Designing a nanobody against a putative SirA-like protein

The target is a putative SirA-like domain-containing protein from Alphaproteobacteria, possibly just one domain of it: MSDDAFLDITADHCPMTFVKVKLKLESLPPGSVLQVRLSDGEPLHNVPRSLLEQGFELVSPPAEDGTGAYLLSARRA

The starting nanobody, numbered sequentially along its chain, is: QVQLQESGGGLVQPGGSLRLSCAASGTIDELDLMGWYRQAPGKERELVASIFLSYMTNYAESVEGRFTISRDNVKNTLYLQMNSLKPEDTAMYYCRDAVYKSWGQGTQVTVSS

In silico complex, binder last:
């Protein structure tokens, strides 16, 4: 059974981008991985840094999804 | 504004090694995701390797185990160590910054016996 968690924040703006990711991660069991779709620019700069600052883990670097957005994977520690 | 300048390309025999450098200047505080791309004649530009936050790396399948991307944050320079080079690695290699969507002008790598 595939239990991929996913959140798309491409329509959100600071500070709601990070807040949504944090809340979603905290709703998952410890050790869960959340895949996040985010916009380039400010979110790509700030969201990963904010997650690391709060003690979450980045599982993979952001990768382009072919539409101008990026996919990032983070884990609840 | 970010300006990127590649160097280190050249002609090398199969099995040889090269190290590419990409010097970044300008507004460099937000260079969180950088990468190396390549374009062979008649082909589309493709991602070779990327590095995020100076430590998280990703590699194309065709180069994994042979190429190593790294970054020197003091010098603001991105590197690509290319070992065990093959004729298929022949291409123009470009440095890219994803945050500002900047490209360098490229450096040619030619692997030929």
């Amino acid at each position: 059974m595939s239990d991929d968690a996913f959140l798309d924040i491409t329509a959100d703006h600071c500070p709601m981008t990070f807040v949504k990711v944090k809340l979603k991660l905290e709703s998952l069991p410890p050790g869960s991985v959340l895949q996040v779709r985010l916009s380039d620019g400010e979110p790509l700069h700030n969201v990963p840094r904010s997650l690391l600052e709060q003690g979450f883990e980045l599982v993979s670097p952001p990768a382009e999804d072919g539409t101008g957005a990026y996919l990032l994977s983070a884990r609840r520690a | 504004q970010v300006q990127l300048q590649e160097s280190g390309g050249g002609l090398v025999q199969p099995g040889g090694s090269l190290r590419l450098s990409c010097a970044a200047s300008g507004t460099i505080d937000e260079l969180d995701l950088m990468g190396w791309y390549r374009q062979a004649p008649g082909k589309e530009r493709e991602l070779v390797a990327s590095i995020f936050l100076s430590y998280m790396t990703n590699y194309a399948e065709s180069v994994e185990g042979r190429f190593t991307i790294s970054r020197d944050n003091v010098k603001n320079t991105l590197y690509l160590q290319m070992n065990s080079l093959k004729p298929e690695d022949t291409a123009m290699y470009y440095c890219r910054d994803a945050v500002y969507k900047s490209w360098g002008q490229g450096t040619q790598v030619t692997v030929s016996s």

All structures here are computer models, and the effects on binding are predicted from them, not measured.

Round 1 puts tyrosine in place of the binder's Phe52, in CDR2. The starting design, our reference for comparison, has no reliable pose, so the phenylalanine has no known partners. The variant's predicted affinity for the target decreases. It too lacks a settled pose, leaving no contacts to explain the loss, and the swap is dropped.

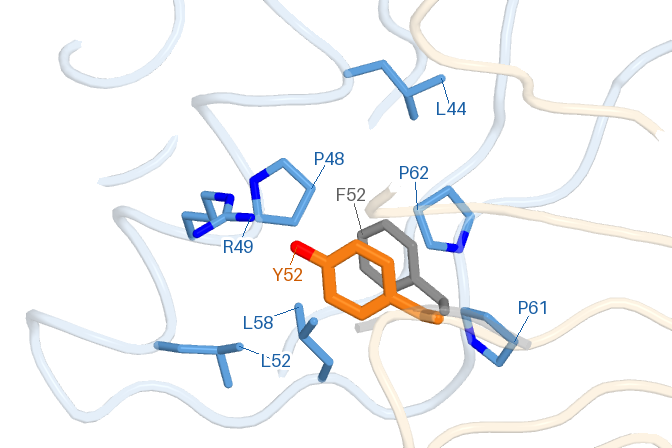
Tyrosine in place of Phe52 near the target's Pro48, Leu58 and Pro62, with the old side chain gray, the new one orange and target residues blue. Throughout, dashed lines are the polar contacts of just the one model drawn; the text goes by what most predictions agree on, which may be fewer bonds.

Round 2 tries asparagine in place of the binder's Asp32, in CDR1, whose partners are likewise unknown. According to the prediction, this makes the binder better at holding the target, and it becomes the reference. A definite pose emerges, with Asn32 grazing the target's His45. So faint a contact explains little, though shedding a negative charge may help near a site containing the target's Asp40, Glu42 and Glu64.

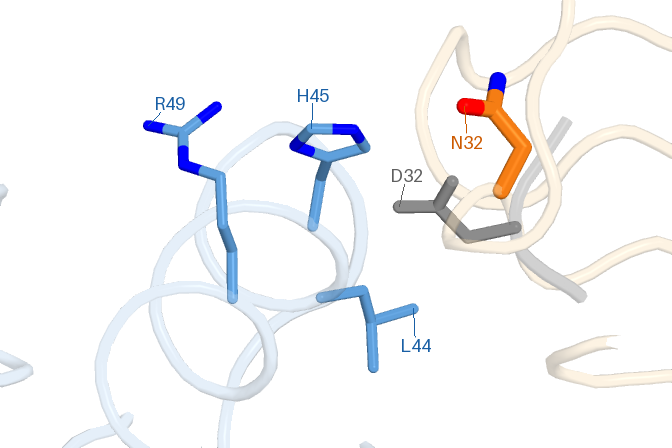
Asparagine in place of Asp32, with the target's Leu44, His45 and Arg49.

Round 3 puts glycine in place of the binder's Leu33 (CDR1) and glutamate in place of its Ala98 (CDR3). The leucine rests against the target's Pro62 and Tyr70, while the alanine touches that tyrosine and hydrogen-bonds, backbone to backbone, with the target's Gly41. With these swaps, the binder is expected to bind far less tightly. The pose dissolves, perhaps from lost hydrophobic packing, an unwelcome charge or both. Neither swap is kept.

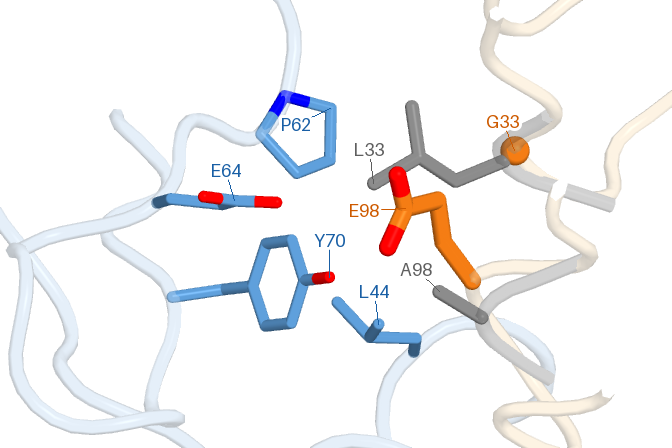
Glycine in place of Leu33 and glutamate in place of Ala98, laid onto the earlier pose beside the target's Pro62 and Tyr70.

Round 4 tests aspartate in place of the binder's Leu31 (CDR1) and asparagine in place of its Val99 (CDR3). Leu31 lies against the target's His45 and Arg49, and Val99 against the target's Leu44 and His45. The result is likely a poorer binder than the reference, and is discarded. No dependable pose remains, plausibly because both swaps put polar groups where nonpolar side chains covered the target's helix.

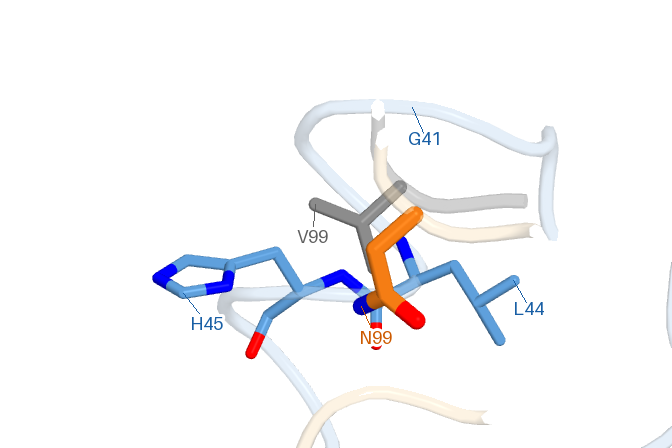
Asparagine in place of Val99, with the target's Gly41, Leu44 and His45.

Round 5 combines tyrosine in place of the binder's Asp29 (CDR1) with tyrosine in place of its Phe52. The aspartate hydrogen-bonds to the target's His45, and the phenylalanine sits on the target's Pro48, Leu58 and Pro62. Predicted affinity falls sharply, and the reference stands. The pose is again uncertain. An added hydroxyl may suit that nonpolar patch badly, consistent with round 1, but losing the aspartate could matter too.

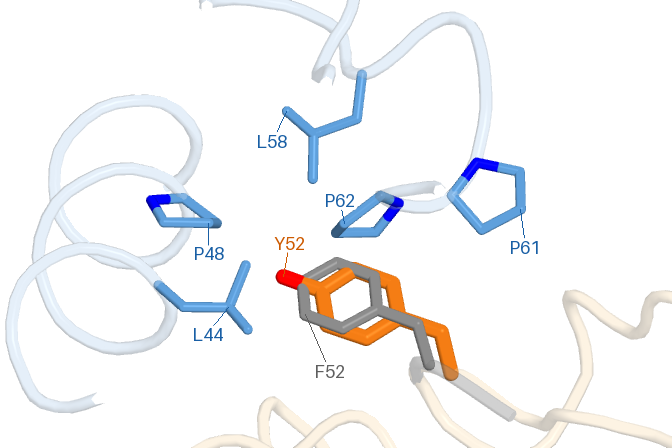
Tyrosine in place of Phe52, with the target's Pro48, Leu58, Pro61 and Pro62.

Round 6 places arginine in place of the binder's Lys101, a CDR3 residue that touches the target's Asp40 and Gly41 and forms a salt bridge with the aspartate. The prediction is that the binder holds the target better, so arginine is carried forward. It preserves those contacts and adds a hydrogen bond to the Asp40 backbone, while the binder's Leu33 reaches the target's Leu44. Arginine's broad guanidinium group probably helps by offering more hydrogen-bond donors with the same charge.

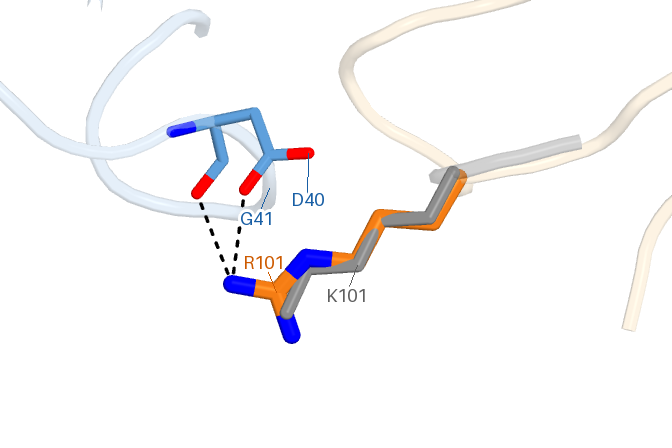
Arginine in place of Lys101, with the target's Asp40 and Gly41.

Round 7 tries asparagine in place of the binder's Asp29, the partner of the target's His45, and leucine in place of its Ala98, which meets the target's Gly41 and Tyr70. The binder is expected to bind less tightly, and both swaps are dropped. The pose shifts: Asn29 finds no lasting partner, and Leu98 trades the Gly41 bond for a backbone bond to Tyr70. The binder's Asn32 now bonds to His45, but its Leu31 and Leu33 lose packing, which may outweigh that gain.

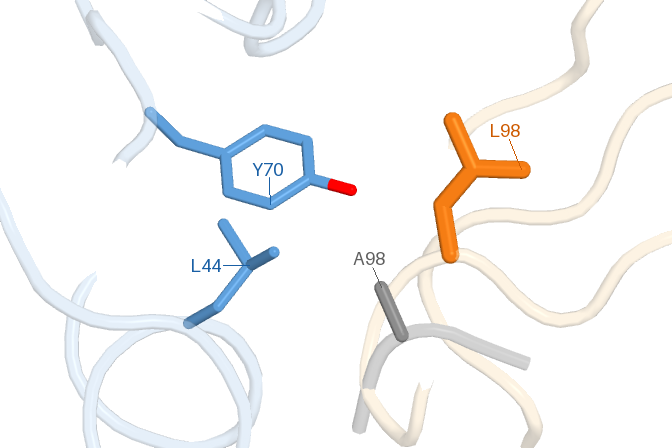
Leucine in place of Ala98, with the target's Leu44 and Tyr70.

Round 8 puts threonine in place of the binder's Leu33, which covers the target's Leu44, Pro62 and Tyr70, and proline in place of its Ala98, beside the target's Gly41 and Tyr70. This is likely a weaker binder than the reference, which stays. Pro98 keeps the alanine's contacts and adds Leu44, whereas Thr33 only brushes Pro62, and the binder's Leu31 and Arg101 each lose some packing. The shorter, more polar threonine is the likelier culprit, though neither swap is tested alone.

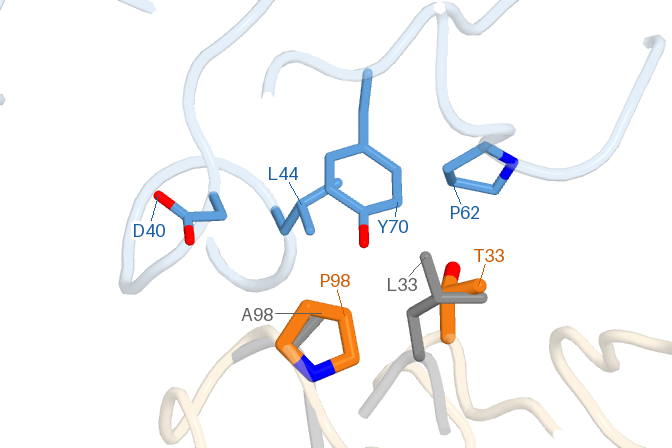
Threonine in place of Leu33 and proline in place of Ala98, with the target's Leu44, Pro62 and Tyr70.

Round 9 tests phenylalanine in place of the binder's Leu31, on the target's His45 and Arg49, with histidine in place of its Ala98, by the target's Gly41 and Tyr70. Predicted affinity increases, and both swaps enter the reference. Phe31 keeps the leucine's partners. His98 retains the alanine's contacts, hydrogen-bonds to Tyr70 and reaches the target's Glu64. Either ring might supply the gain, which comes although the binder's Arg96 and Arg101 each lose a polar link to the target's Asp40.

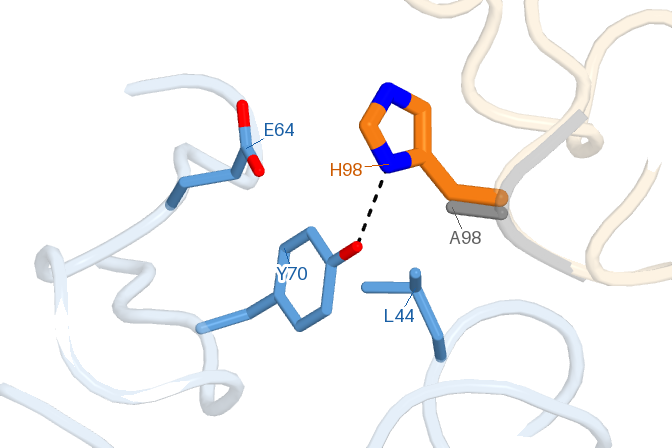
Histidine in place of Ala98, with the target's Leu44, Glu64 and Tyr70.

Round 10 tries leucine in place of the binder's Phe52, which lies on the target's Pro48, Leu58 and Pro62. According to the prediction, the binder is about as good at holding the target as before, so phenylalanine stays. Leucine only skims the patch, and the backbone bond to the target's Gly41 passes from the binder's His98 to its Val99. A smaller nonpolar side chain apparently suffices here.

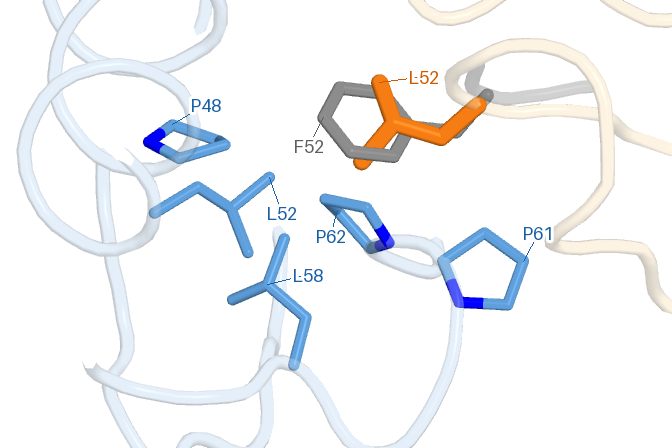
Leucine in place of Phe52, with the target's Pro48, Leu58, Pro61 and Pro62.

Round 11 puts proline in place of the binder's His98, which contacts the target's Gly41, Glu64 and Tyr70, and serine in place of its Tyr100, a CDR3 residue with no regular partner. The binder is expected to bind more tightly, and this becomes the reference. Pro98 keeps the Gly41 bond and nestles against the target's Leu44 and Tyr70, while Ser100 also goes unpartnered. The binder's Phe31 takes over the target's Leu52 from the binder's Leu53. Proline may stiffen the loop usefully, but serine could share the credit.

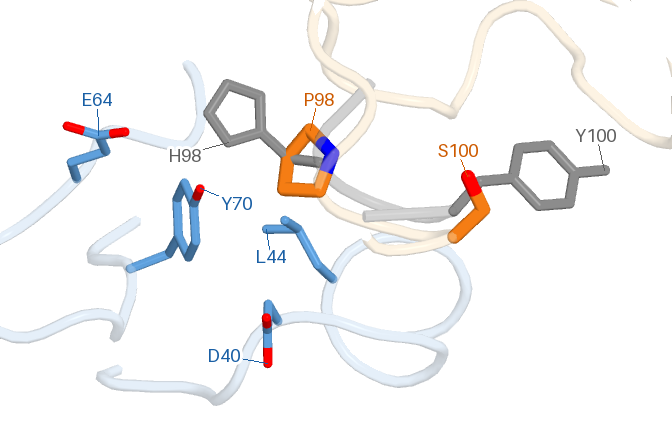
Proline in place of His98 and serine in place of Tyr100, with the target's Asp40, Leu44, Glu64 and Tyr70.

Round 12 tests leucine in place of the binder's Met34, a CDR1 residue making no persistent contact with the target. The variant is likely on par with the reference, and methionine stays. Leucine makes no such contact either, so this conservative swap probably leaves the interface undisturbed.

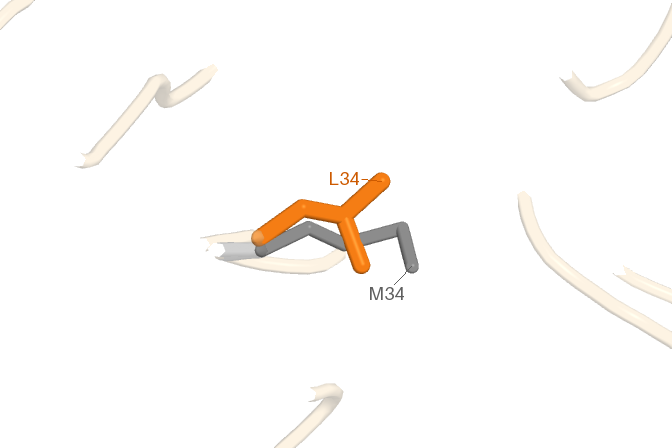
Leucine in place of Met34, with no target residue near enough to draw.

Round 13 tries arginine in place of the binder's Phe31, which spans the target's His45, Arg49 and Leu52. Predicted affinity drops steeply, and the swap is rejected. Of those partners, Arg31 keeps only Arg49, bringing like charges together, and the binder's Asp29 loses its bond to His45. Repulsion and reduced packing probably both contribute, despite small gains elsewhere.

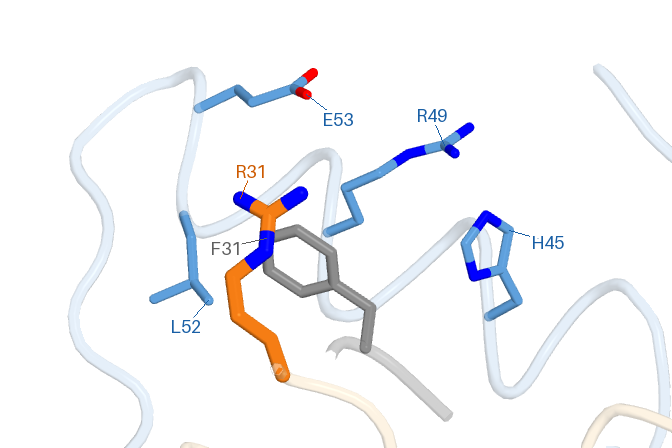
Arginine in place of Phe31, with the target's His45, Arg49, Leu52 and Glu53.

Round 14 puts leucine in place of the binder's Asp29, bonded to the target's His45, and threonine in place of its Pro98, which meets the target's Gly41, Leu44 and Tyr70. The prediction makes the binder much worse at holding the target, so neither is kept. No trustworthy pose survives. Leucine's side chain cannot hydrogen-bond and threonine lacks proline's rigidity, so either may be responsible.

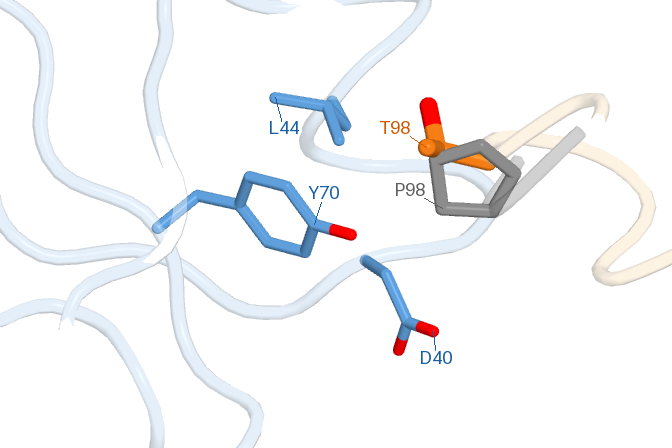
Threonine in place of Pro98, with the target's Asp40, Leu44 and Tyr70.

Round 15 tests tryptophan in place of the binder's Phe52, now touching the target's Pro48, Leu52, Leu58 and Pro62. The binder is expected to bind less tightly, and phenylalanine stays. Tryptophan keeps those partners and adds the target's Pro61, but the binder's Phe31 loses the target's Leu52. Like tyrosine, it may be too large or too polar for this spot.

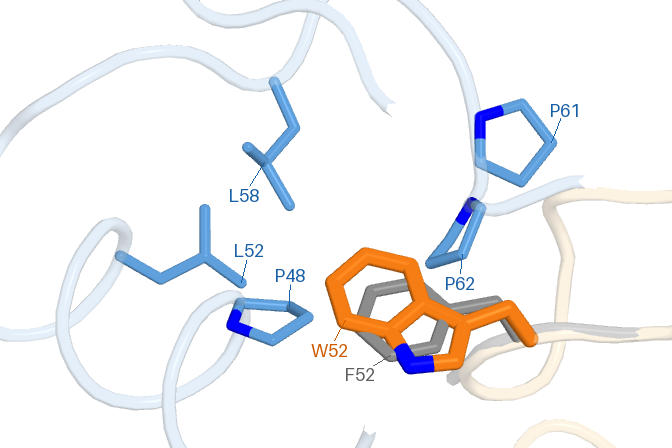
Tryptophan in place of Phe52, with the target's Pro48, Leu52, Leu58, Pro61 and Pro62.

Round 16 tries serine in place of the binder's Arg101, which leans on the target's Asp40 and forms a salt bridge with it. This is likely a poorer binder than the reference, and is set aside. Short, neutral serine scarcely reaches the aspartate, so the lost charge pair is the probable cause.

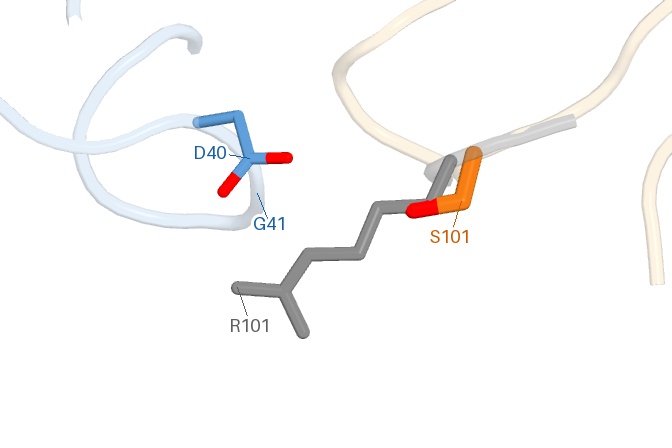
Serine in place of Arg101, with the target's Asp40 and Gly41.

Round 17 puts glutamine in place of both Arg96 and Val99 in the binder's CDR3. The arginine just grazes the target's Asp40, and the valine covers the target's Leu44 and His45. Predicted affinity decreases greatly, and the reference stands. Gln96 faintly touches the target's Tyr70, while Gln99 meets the target's Gly41 and His45 but leaves Leu44. Lost hydrophobic packing would fit round 4, though removing a positive charge may also hurt.

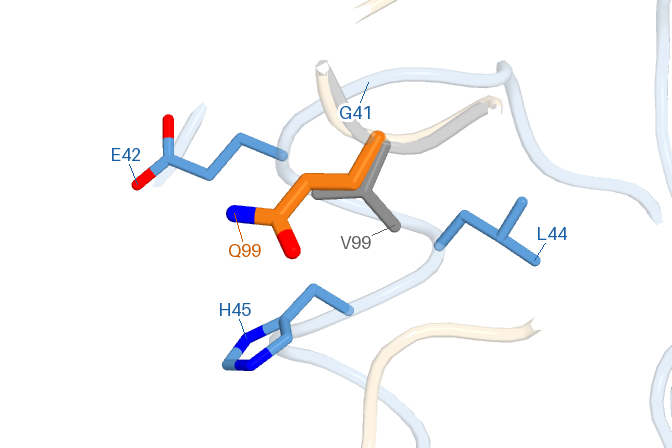
Glutamine in place of Val99, with the target's Gly41, Glu42, Leu44 and His45.

Round 18 tests isoleucine in place of the binder's Phe31, on the target's His45, Arg49 and Leu52. According to the prediction, the binder becomes far worse at holding the target, so phenylalanine stays. Ile31 exchanges Leu52 for the target's Pro48, and other binder residues even gain contacts, so the size of the loss is not well explained. A flat ring may fit this helix better than a side chain branched near the backbone.

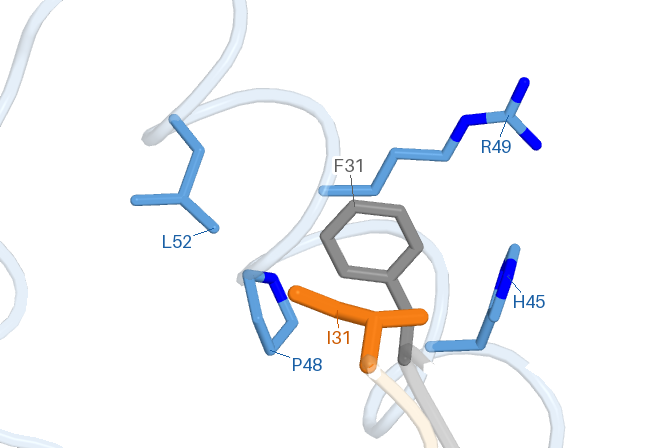
Isoleucine in place of Phe31, with the target's His45, Pro48, Arg49 and Leu52.

The best design is the one from round 11, carrying the new residues Phe31, Asn32, Pro98, Ser100 and Arg101. It is predicted to bind far better than the start, with moderate confidence in its interface. Its sequence is: QVQLQESGGGLVQPGGSLRLSCAASGTIDEFNLMGWYRQAPGKERELVASIFLSYMTNYAESVEGRFTISRDNVKNTLYLQMNSLKPEDTAMYYCRDPVSRSWGQGTQVTVSS

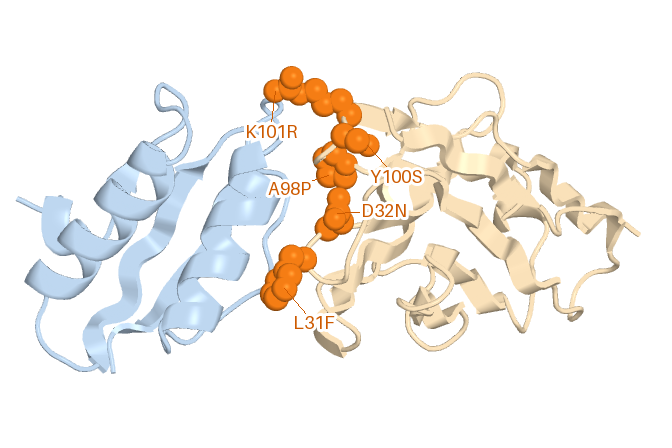
The final complex, with the target pale blue, the binder pale orange and side chains that differ from the start as orange spheres.

The predictions favor nonpolar packing flanked by polar anchors. On the binder, they favor phenylalanine at 31 across the target's His45, Arg49 and Leu52, and phenylalanine or leucine at 52 on the target's patch around Pro48, Leu58 and Pro62. The binder's Leu33, Pro98 and Val99 cover the target's Leu44, His45, Pro62 and Tyr70, with Pro98 also bonding to the target's Gly41 backbone, although these preferences rest on paired swaps.

For polar positions on the binder, the predictions favor arginine at 101 facing the target's Asp40, asparagine over aspartate at 32 and, less certainly, aspartate at 29 facing the target's His45. The binder's Tyr37 bonds to the target's Glu64, and its Met56 lies on the target's Leu58, Ser60 and Pro61, but neither was varied. The choices to avoid in the binder are arginine or isoleucine at 31, tyrosine or tryptophan at 52, serine at 101 and probably small or polar replacements at 33 and 99.